User: My target is competence protein ComEA from Idiomarinaceae, and my binder is an antibody Fv. Where do they meet?

Target: MLYKTLMFASLLTPMAFTAPALAEPWQPAQAQAEAAQQAKVNINHASAEQLAHALRGVGMARAQAIIELRERLGGFTEIEQLLQVKGLGIRTLENNKDKIEL

Starting design: VH: EVQLVQSGAEVKKPGSSVKVSCKASGYTYRINLVSWVRQAPGQGLEWMGEIIEIYGLPYYAQKFQGRVTITADESTSTAYMELSSLRSEDTAVYYCARYKILDPSSTYWGQGTLVTVSS VL: NFMLTQPHSVSESPGKTVTISCTRSSGSIDDVSVQWYQQRPGSAPTTVIYRNSERPSGVPDRFSGSIDSSSNSASLTISGLKTEDEADYYCQSREDSTDAGVFGGGTKLTVL

Predicted starting complex, target first:
Amino acid sequence: MLYKTLMFASLLTPMAFTAPALAEPWQPAQAQAEAAQQAKVNINHASAEQLAHALRGVGMARAQAIIELRERLGGFTEIEQLLQVKGLGIRTLENNKDKIEL
Amino acid sequence: EVQLVQSGAEVKKPGSSVKVSCKASGYTYRINLVSWVRQAPGQGLEWMGEIIEIYGLPYYAQKFQGRVTITADESTSTAYMELSSLRSEDTAVYYCARYKILDPSSTYWGQGTLVTVSS
Amino acid sequence: NFMLTQPHSVSESPGKTVTISCTRSSGSIDDVSVQWYQQRPGSAPTTVIYRNSERPSGVPDRFSGSIDSSSNSASLTISGLKTEDEADYYCQSREDSTDAGVFGGGTKLTVL
Repeated sequence: MLYKTLMFASLLTPMAFTAPALAEPWQPAQAQAEAAQQAKVNINHASAEQLAHALRGVGMARAQAIIELRERLGGFTEIEQLLQVKGLGIRTLENNKDKIEL
Repeated sequence: EVQLVQSGAEVKKPGSSVKVSCKASGYTYRINLVSWVRQAPGQGLEWMGEIIEIYGLPYYAQKFQGRVTITADESTSTAYMELSSLRSEDTAVYYCARYKILDPSSTYWGQGTLVTVSS
Repeated sequence: NFMLTQPHSVSESPGKTVTISCTRSSGSIDDVSVQWYQQRPGSAPTTVIYRNSERPSGVPDRFSGSIDSSSNSASLTISGLKTEDEADYYCQSREDSTDAGVFGGGTKLTVL
């Protein structure tokens, strides 16, 4: 009965084998941590497309300006440095501050 | 301890200009705002403009655009507000405030500068 | 672009609770961050609430801030009123496109 039980219960998903179903079942805290991790963008490593997608009120032109600023600075050390991007104002920064990591 | 000290009271004639200074001591935040807010006698607070000190990047209220100039000298930790073409309606106490842009929990205010415009 | 409207005055007895409203004239209150300032007579303003509901260090927890989307307003609530709370209170936010500061007209709180 071992193999039938495994096939029956496990296969439904194993167990193994749909991505989240294999790990720990149904842990809201872990899912929340993963969602929170995915809600952020690293402004020192992201592409312009990733920035425009992640940052509300930031289109491709402004995202490219962020990349250019990043290159001029040799990387960001503080998120307030983004205010040097023309058209990226204080409200835009406030609205996105929780989505930004360095 | 942080202190913001403003220049002394001024009496000005209509049509002239005034420049108020705001010197900080003990303030250590690198990227900060210096805001200018005025209050006419018996009236509420009115935002005039601000500057990101280290970048020299000013923002102005539309009402004052063309009459107000806000500057900063980072080497002396001093910000300035100059208001030109003064009218009697510009009689007010002028305040500066400094704070970290994304964390205004530690906002420091100057003592205020009375500017009186009379003929 | 928008105004913040406050009651001209409010009054309440020591130990009671008062709420001061701040109504946005156009656009949504949910799209801005609201600060609250206290100004005692003859003094510079001080911050009592920032980012809608957060308190600076040293501000008593009897001061609280909230947002009500249905009335398009922010509120400052002061519980356990003390005579030292007698002051003018201003809400403040920023315009959508210019980042310019916008102050409410101010509310005189009298503690009777």

Model: The site is mostly helical, with hydrophobic Leu83 and Ile90 among charged residues such as Glu78, Glu80 and Arg91. All structures and binding outcomes here are computed predictions, not measurements. Numbering is sequential along each chain. Binder residues are marked heavy or light, and unmarked ones belong to the target. Each candidate is made from, and compared with, the best design so far, called the reference.

User: Does heavy Ile31Phe + light Arg94Tyr favour or disfavour binding?

Model: It strongly favours predicted binding, and becomes the reference. Heavy Phe31 lies against Glu78 and Glu80, as isoleucine does. Light Tyr94 keeps the contact with Arg91 but leaves Ile90. Arg91 trades a salt bridge with light Asp96 for one with heavy Glu50, and heavy Tyr29 gains a hydrogen bond to Glu80. Removing a positive charge beside Arg91 may help, though neither swap is tested alone.

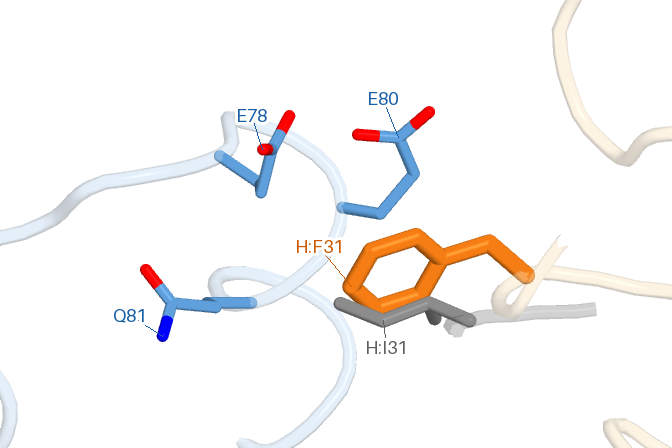
Heavy Ile31Phe near Glu78 and Glu80, with the old side chain gray, the new one orange and target residues blue. Dashes in these pictures mark polar contacts in a single prediction; some don't hold up in repeat predictions, and the text doesn't count them.

User: Could heavy Ile52Tyr + heavy Tyr59Phe + light Asp99Trp cost the binder some grip?

Model: Yes, the predicted grip loosens greatly. In the reference, both heavy residues touch Ile90, while light Asp99 pairs with Arg91 and hydrogen-bonds to the backbone of Ile90 and Arg91. Tryptophan lacks that carboxylate, but the candidate cannot be placed reliably, so the cause is uncertain.

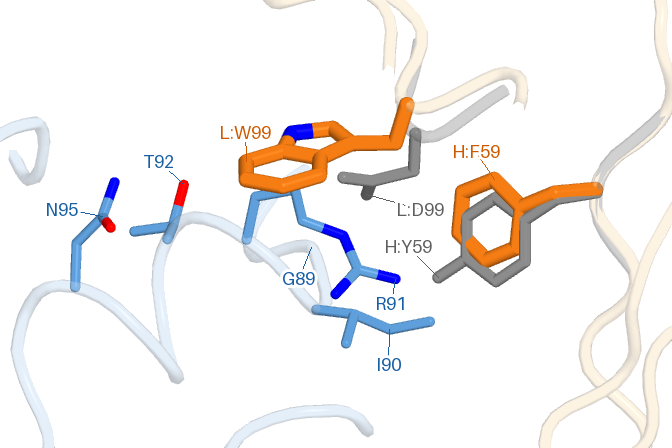
Light Asp99Trp and heavy Tyr59Phe, laid onto the reference pose near Ile90 and Arg91.

User: What's the effect of heavy Leu33Phe + heavy Tyr55Arg + heavy Leu57Ile + heavy Tyr59Leu?

Model: Negative, by a wide predicted margin. The swaps replace heavy Leu33 and heavy Tyr59, both resting on Ile90, and heavy Tyr55, which hydrogen-bonds to Gln84. Heavy Leu57 only grazes Leu83. No trustworthy structure shows which change matters.

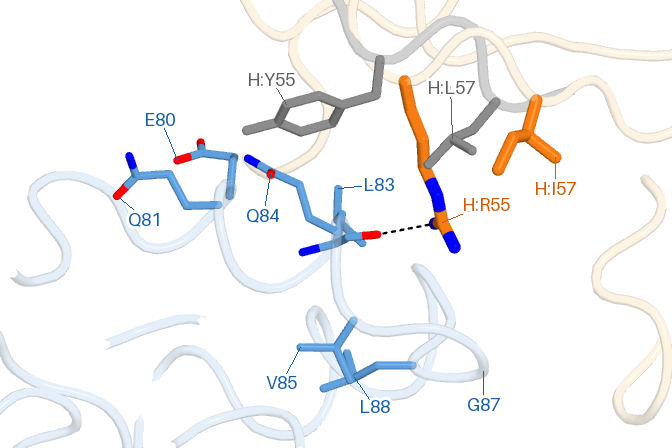
Heavy Tyr55Arg and heavy Leu57Ile near Leu83 and Gln84.

User: Should heavy Arg30Ser + heavy Phe31Ile + heavy Tyr55Leu + light Asp99Ser bind worse than the reference?

Model: Yes, it is expected to bind far worse. Its placement is unresolved, but leucine cannot supply heavy Tyr55's hydrogen bond to Gln84, nor serine light Asp99's salt bridge to Arg91. Either loss could contribute.

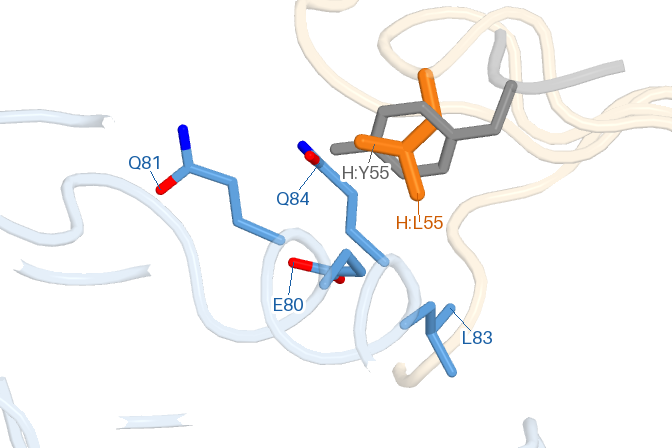
Heavy Tyr55Leu near Gln81 and Gln84.

User: What's the likely effect of heavy Tyr55Leu + heavy Leu57Ile + heavy Leu102Gly?

Model: A large predicted loss in binding. In the reference, heavy Leu102 nestles among Ile79, Glu80, Leu93 and Glu94. Glycine would vacate that space and could loosen the loop. However, heavy Tyr55 also goes, and no dependable geometry emerges.

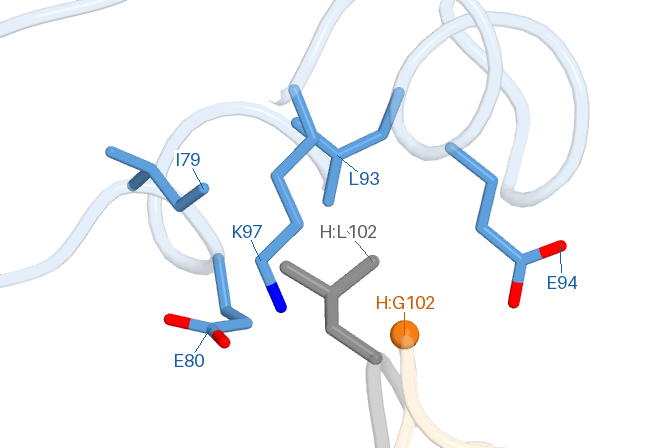
Heavy Leu102Gly near Ile79 and Leu93.

User: Rate heavy Tyr55Arg + heavy Leu102His as positive, negative or null for affinity.

Model: Strongly negative, as modelled. Histidine would bring a polar ring to hydrophobic Ile79 and Leu93, while arginine replaces the ring lying on Gln81 and Gln84. Both may be poor matches, though the complex is too uncertain to tell.

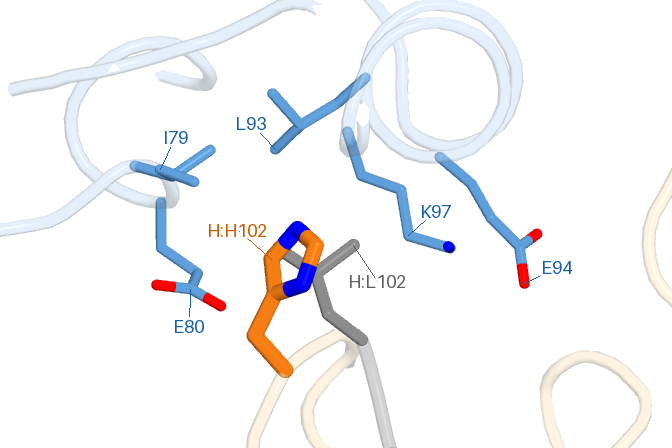
Heavy Leu102His near Ile79, Leu93 and Glu94.

User: Does heavy Phe31Leu + heavy Leu57Phe + heavy Tyr59Arg + heavy Leu102Tyr favour binding?

Model: It strongly disfavours predicted binding. Heavy Tyr102 hydrogen-bonds to Glu80 and reaches Ile90 and Lys97, but leaves Ile79. Heavy Phe57 meets Gln84, heavy Leu31 loses Glu78, and heavy Arg59 only brushes Ile90. The hydrogen bonds from heavy Tyr29 to Glu80 and heavy Tyr55 to Gln84 also go. The new contacts apparently fail to compensate.

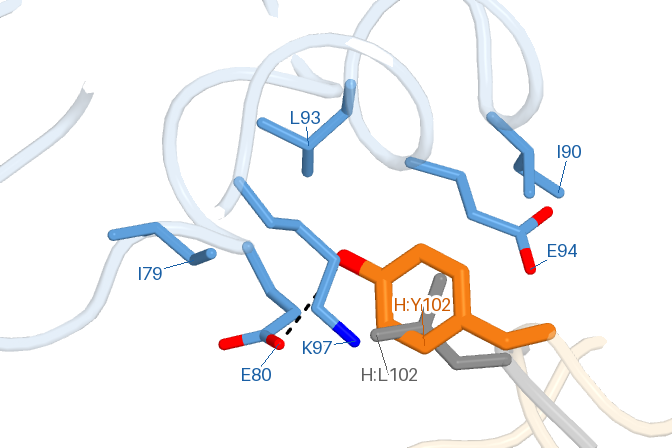
Heavy Leu102Tyr near Glu80 and Lys97, with the old binder laid onto the new pose.

User: Could heavy Ile101Val + heavy Leu102Arg + light Asp31Pro + light Asp99Gly cost some grip?

Model: Yes, the computed grip is far weaker. With no settled arrangement, I can only infer why: a charge arrives beside Ile79 and Leu93, the side chain against Leu83 shrinks, and Arg91 loses an acidic partner.

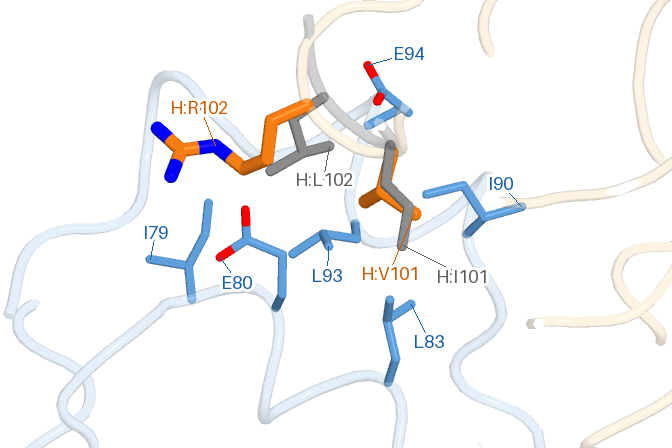
Heavy Leu102Arg and heavy Ile101Val near Ile79, Leu83 and Leu93.

User: Briefly, what's the effect of heavy Ile52His + heavy Leu57Pro + heavy Tyr59Met?

Model: Negative, in the prediction. Heavy His52 keeps Leu83 but loses Ile90, heavy Met59 makes no lasting contact, and heavy Pro57 stays marginal. Heavy Phe31 also leaves Glu78 and Glu80. Poorer hydrophobic cover of Ile90 may contribute, even though heavy Glu50 now touches it.

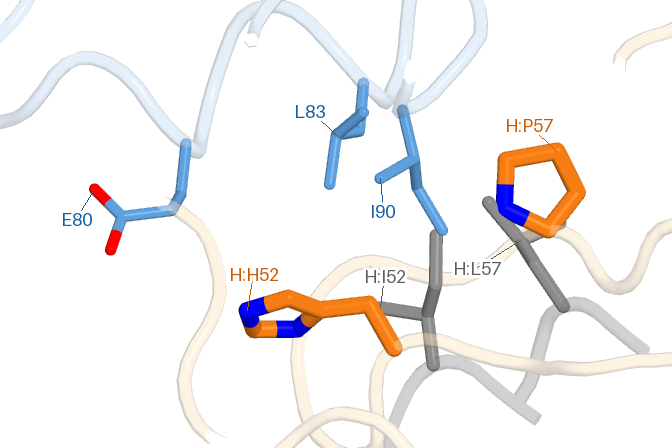
Heavy Ile52His and heavy Leu57Pro near Leu83 and Ile90.

User: Should heavy Phe31Asn + heavy Glu50Gln + light Asp99Gln bind worse than the reference?

Model: Yes, far worse by prediction. Both acids that pair with Arg91 become neutral amides, and their salt bridges vanish. The binder shifts, with light Gln99 reaching the Leu83 backbone and heavy Leu33 and heavy Ile52 leaving Ile90. Heavy Asn31 adds a hydrogen bond to Glu78, but the lost charge pairing plausibly matters more.

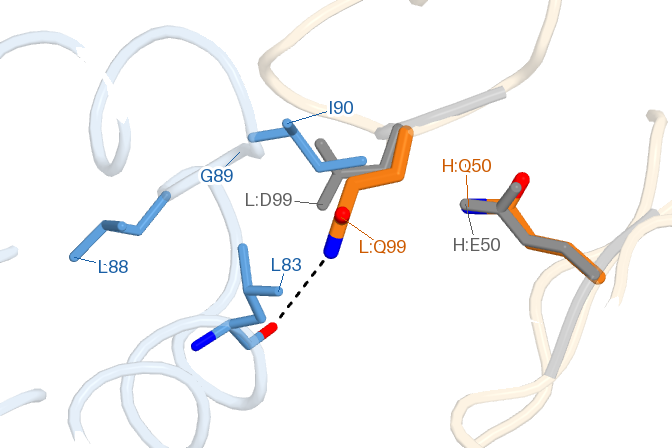
Light Asp99Gln and heavy Glu50Gln near Leu83 and Ile90, with the old binder laid onto the new pose.

User: What's the likely effect of heavy Ile52Val + light Asp31Thr + light Asp96Tyr?

Model: A predicted gain, making this the reference. Where light Asp96 hardly reaches Arg91, tyrosine lies along Arg91, Thr92 and Asn95 and hydrogen-bonds to Thr92. Light Thr31 adds a backbone hydrogen bond with Asn95, and heavy Val52 retains Leu83 and Ile90. The ring's broader coverage may help, but the swaps share the credit.

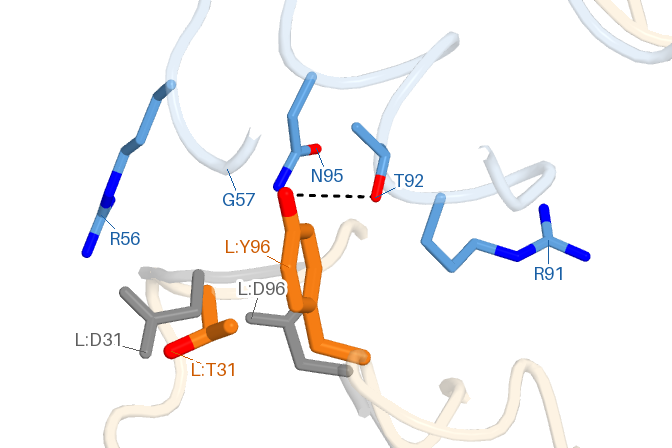
Light Asp96Tyr and light Asp31Thr near Thr92 and Asn95, with the old binder laid onto the new pose.

User: Rate heavy Val52Ala + heavy Tyr55Arg + heavy Tyr59Arg + light Asp99Asn for affinity.

Model: Strongly negative, as computed. No reliable placement emerges. The three heavy swaps replace side chains covering Leu83 or Ile90, and asparagine keeps light Asp99's shape without its charge, so packing and attraction to Arg91 may both suffer.

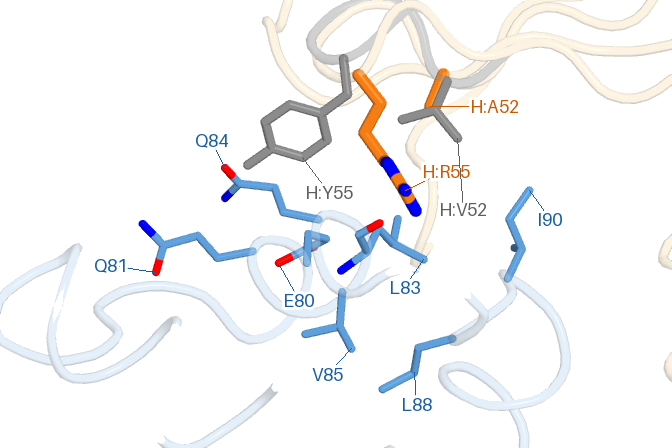
Heavy Tyr55Arg and heavy Val52Ala, laid onto the reference pose near Leu83, Gln84 and Ile90.

User: Does heavy Leu33Ala + heavy Leu57Ile + light Thr31Asp + light Tyr96Trp favour or disfavour binding?

Model: It favours predicted binding, and all four swaps enter the reference. Light Asp31 exchanges the Asn95 bond for a salt bridge with Arg56. Light Trp96 gives up the Thr92 hydrogen bond but extends its packing to Arg56. Heavy Tyr99 and light Tyr94 gain hydrogen bonds to Arg91. Heavy Ile57 stays peripheral, and heavy Ala33 nearly releases Ile90, which heavy Ile101 now touches, perhaps compensating.

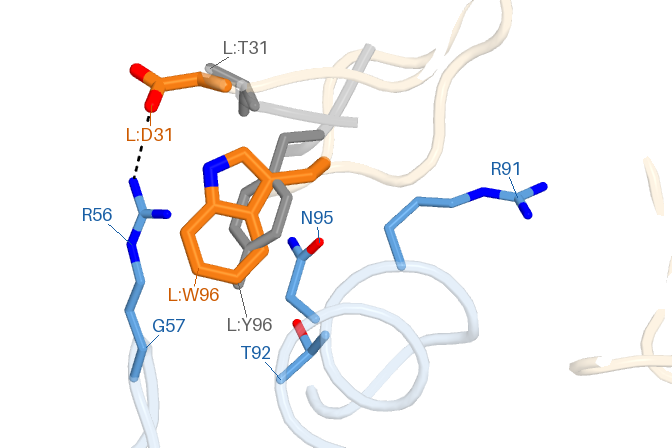
Light Tyr96Trp and light Thr31Asp near Arg56, Arg91 and Asn95.

User: Could heavy Tyr55Arg + heavy Leu102Phe + light Asp31Trp + light Tyr94Trp cost some grip?

Model: Yes, the modelled grip loosens. The tryptophans still touch Arg56 and Arg91, but forfeit a salt bridge and a hydrogen bond respectively. The binder shifts: heavy Arg55 bonds to the target backbone, heavy Phe102 adds Leu83 and Lys97, and heavy Phe31 leaves Glu78 and Glu80. Wider contact at one position need not improve the whole interface.

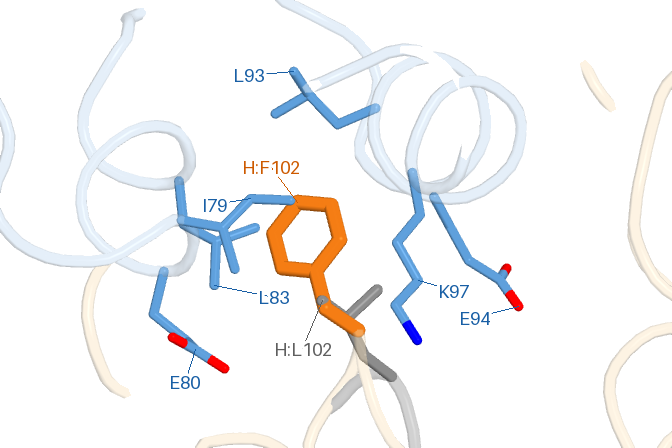
Heavy Leu102Phe near Ile79, Leu83 and Lys97.

User: What's the effect of heavy Arg30Ser + heavy Val52Ile + heavy Tyr55Leu + light Trp96Asp?

Model: Negative, with a large predicted drop. Heavy Ser30 loses the Glu78 salt bridge, heavy Leu55 the Gln84 hydrogen bond, and light Asp96 all of tryptophan's packing. Light Asp99 also releases the target backbone. Heavy Ile52 regains Leu83, apparently too little to offset this.

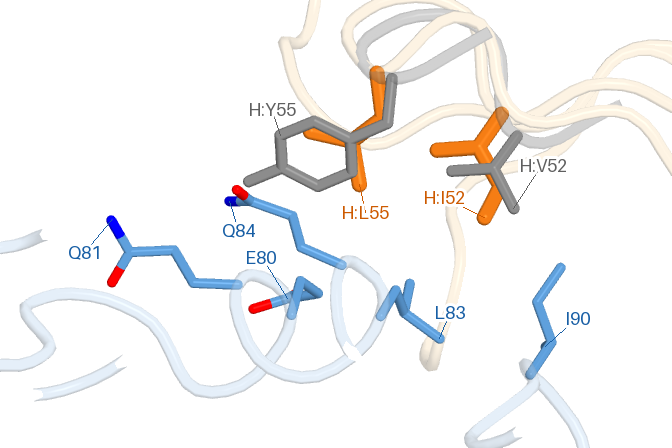
Heavy Tyr55Leu and heavy Val52Ile near Leu83, Gln84 and Ile90.

User: Should heavy Phe31His + heavy Ile101Leu + light Trp96Glu + light Asp99Lys bind worse than the reference?

Model: Yes, it is predicted to bind worse. Light Glu96 finds no stable partner, and light Lys99 keeps only Gly89, losing the salt bridge and backbone bonds. Heavy His31 adds a hydrogen bond to Glu78, and heavy Leu101 trades Leu83 for Glu80. The light chain losses seem the likelier cause.

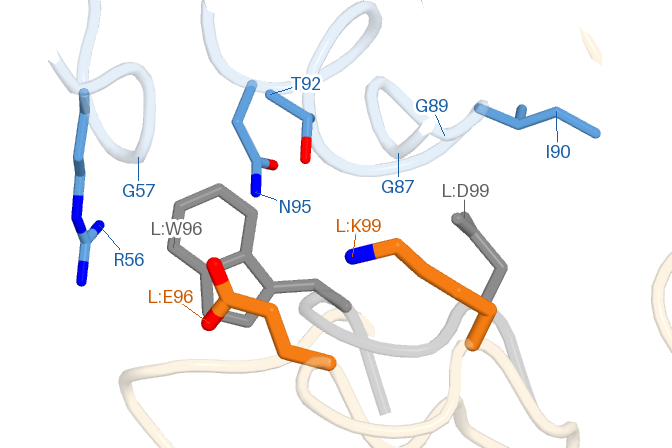
Light Asp99Lys and light Trp96Glu near Arg56, Gly89 and Thr92.

User: Which design comes out best overall?

Model: The candidate that introduces light Trp96, predicted to bind far better than the start. Its net swaps are heavy Ile31Phe + heavy Leu33Ala + heavy Ile52Val + heavy Leu57Ile + light Arg94Tyr + light Asp96Trp.

Final design: VH: EVQLVQSGAEVKKPGSSVKVSCKASGYTYRFNAVSWVRQAPGQGLEWMGEIVEIYGIPYYAQKFQGRVTITADESTSTAYMELSSLRSEDTAVYYCARYKILDPSSTYWGQGTLVTVSS VL: NFMLTQPHSVSESPGKTVTISCTRSSGSIDDVSVQWYQQRPGSAPTTVIYRNSERPSGVPDRFSGSIDSSSNSASLTISGLKTEDEADYYCQSYEWSTDAGVFGGGTKLTVL

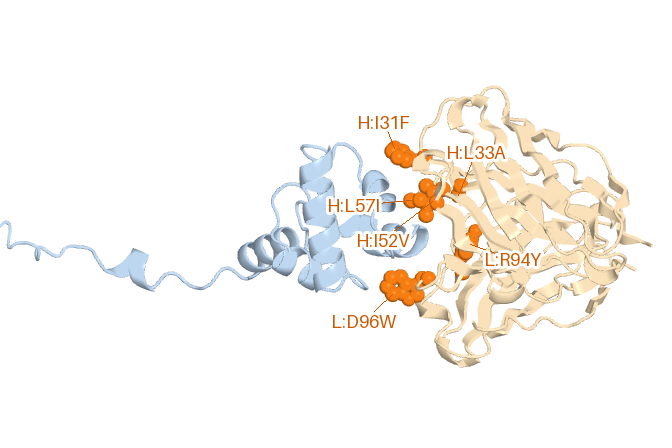
The final complex, with the target pale blue, the binder pale orange and side chains that differ from the start as orange spheres.

User: What does this target want from a binder?

Model: The swaps always come in groups, so each preference is an inference. The predictions favour surrounding Arg91 with acids, heavy Glu50 and light Asp99, and with hydrogen-bonding rings, heavy Tyr99 and light Tyr94. They favour a large aromatic at light position 96, spanning Arg91, Thr92 and Asn95, with light Asp31 available to pair with Arg56.

Aliphatic side chains suit the hydrophobic patch: heavy Val52 and heavy Ile101 around Ile90, and heavy Leu102 against Ile79 and Leu93. Heavy Tyr55 gives Gln84 both packing and a hydrogen bond, while heavy Tyr29, heavy Arg30 and heavy Phe31 engage Glu78 and Glu80.

The predictions argue against removing or reversing light Asp99's charge, replacing heavy Tyr55 with arginine or leucine, putting an acid at light position 96, or exchanging heavy Leu102 for glycine, arginine or a ring.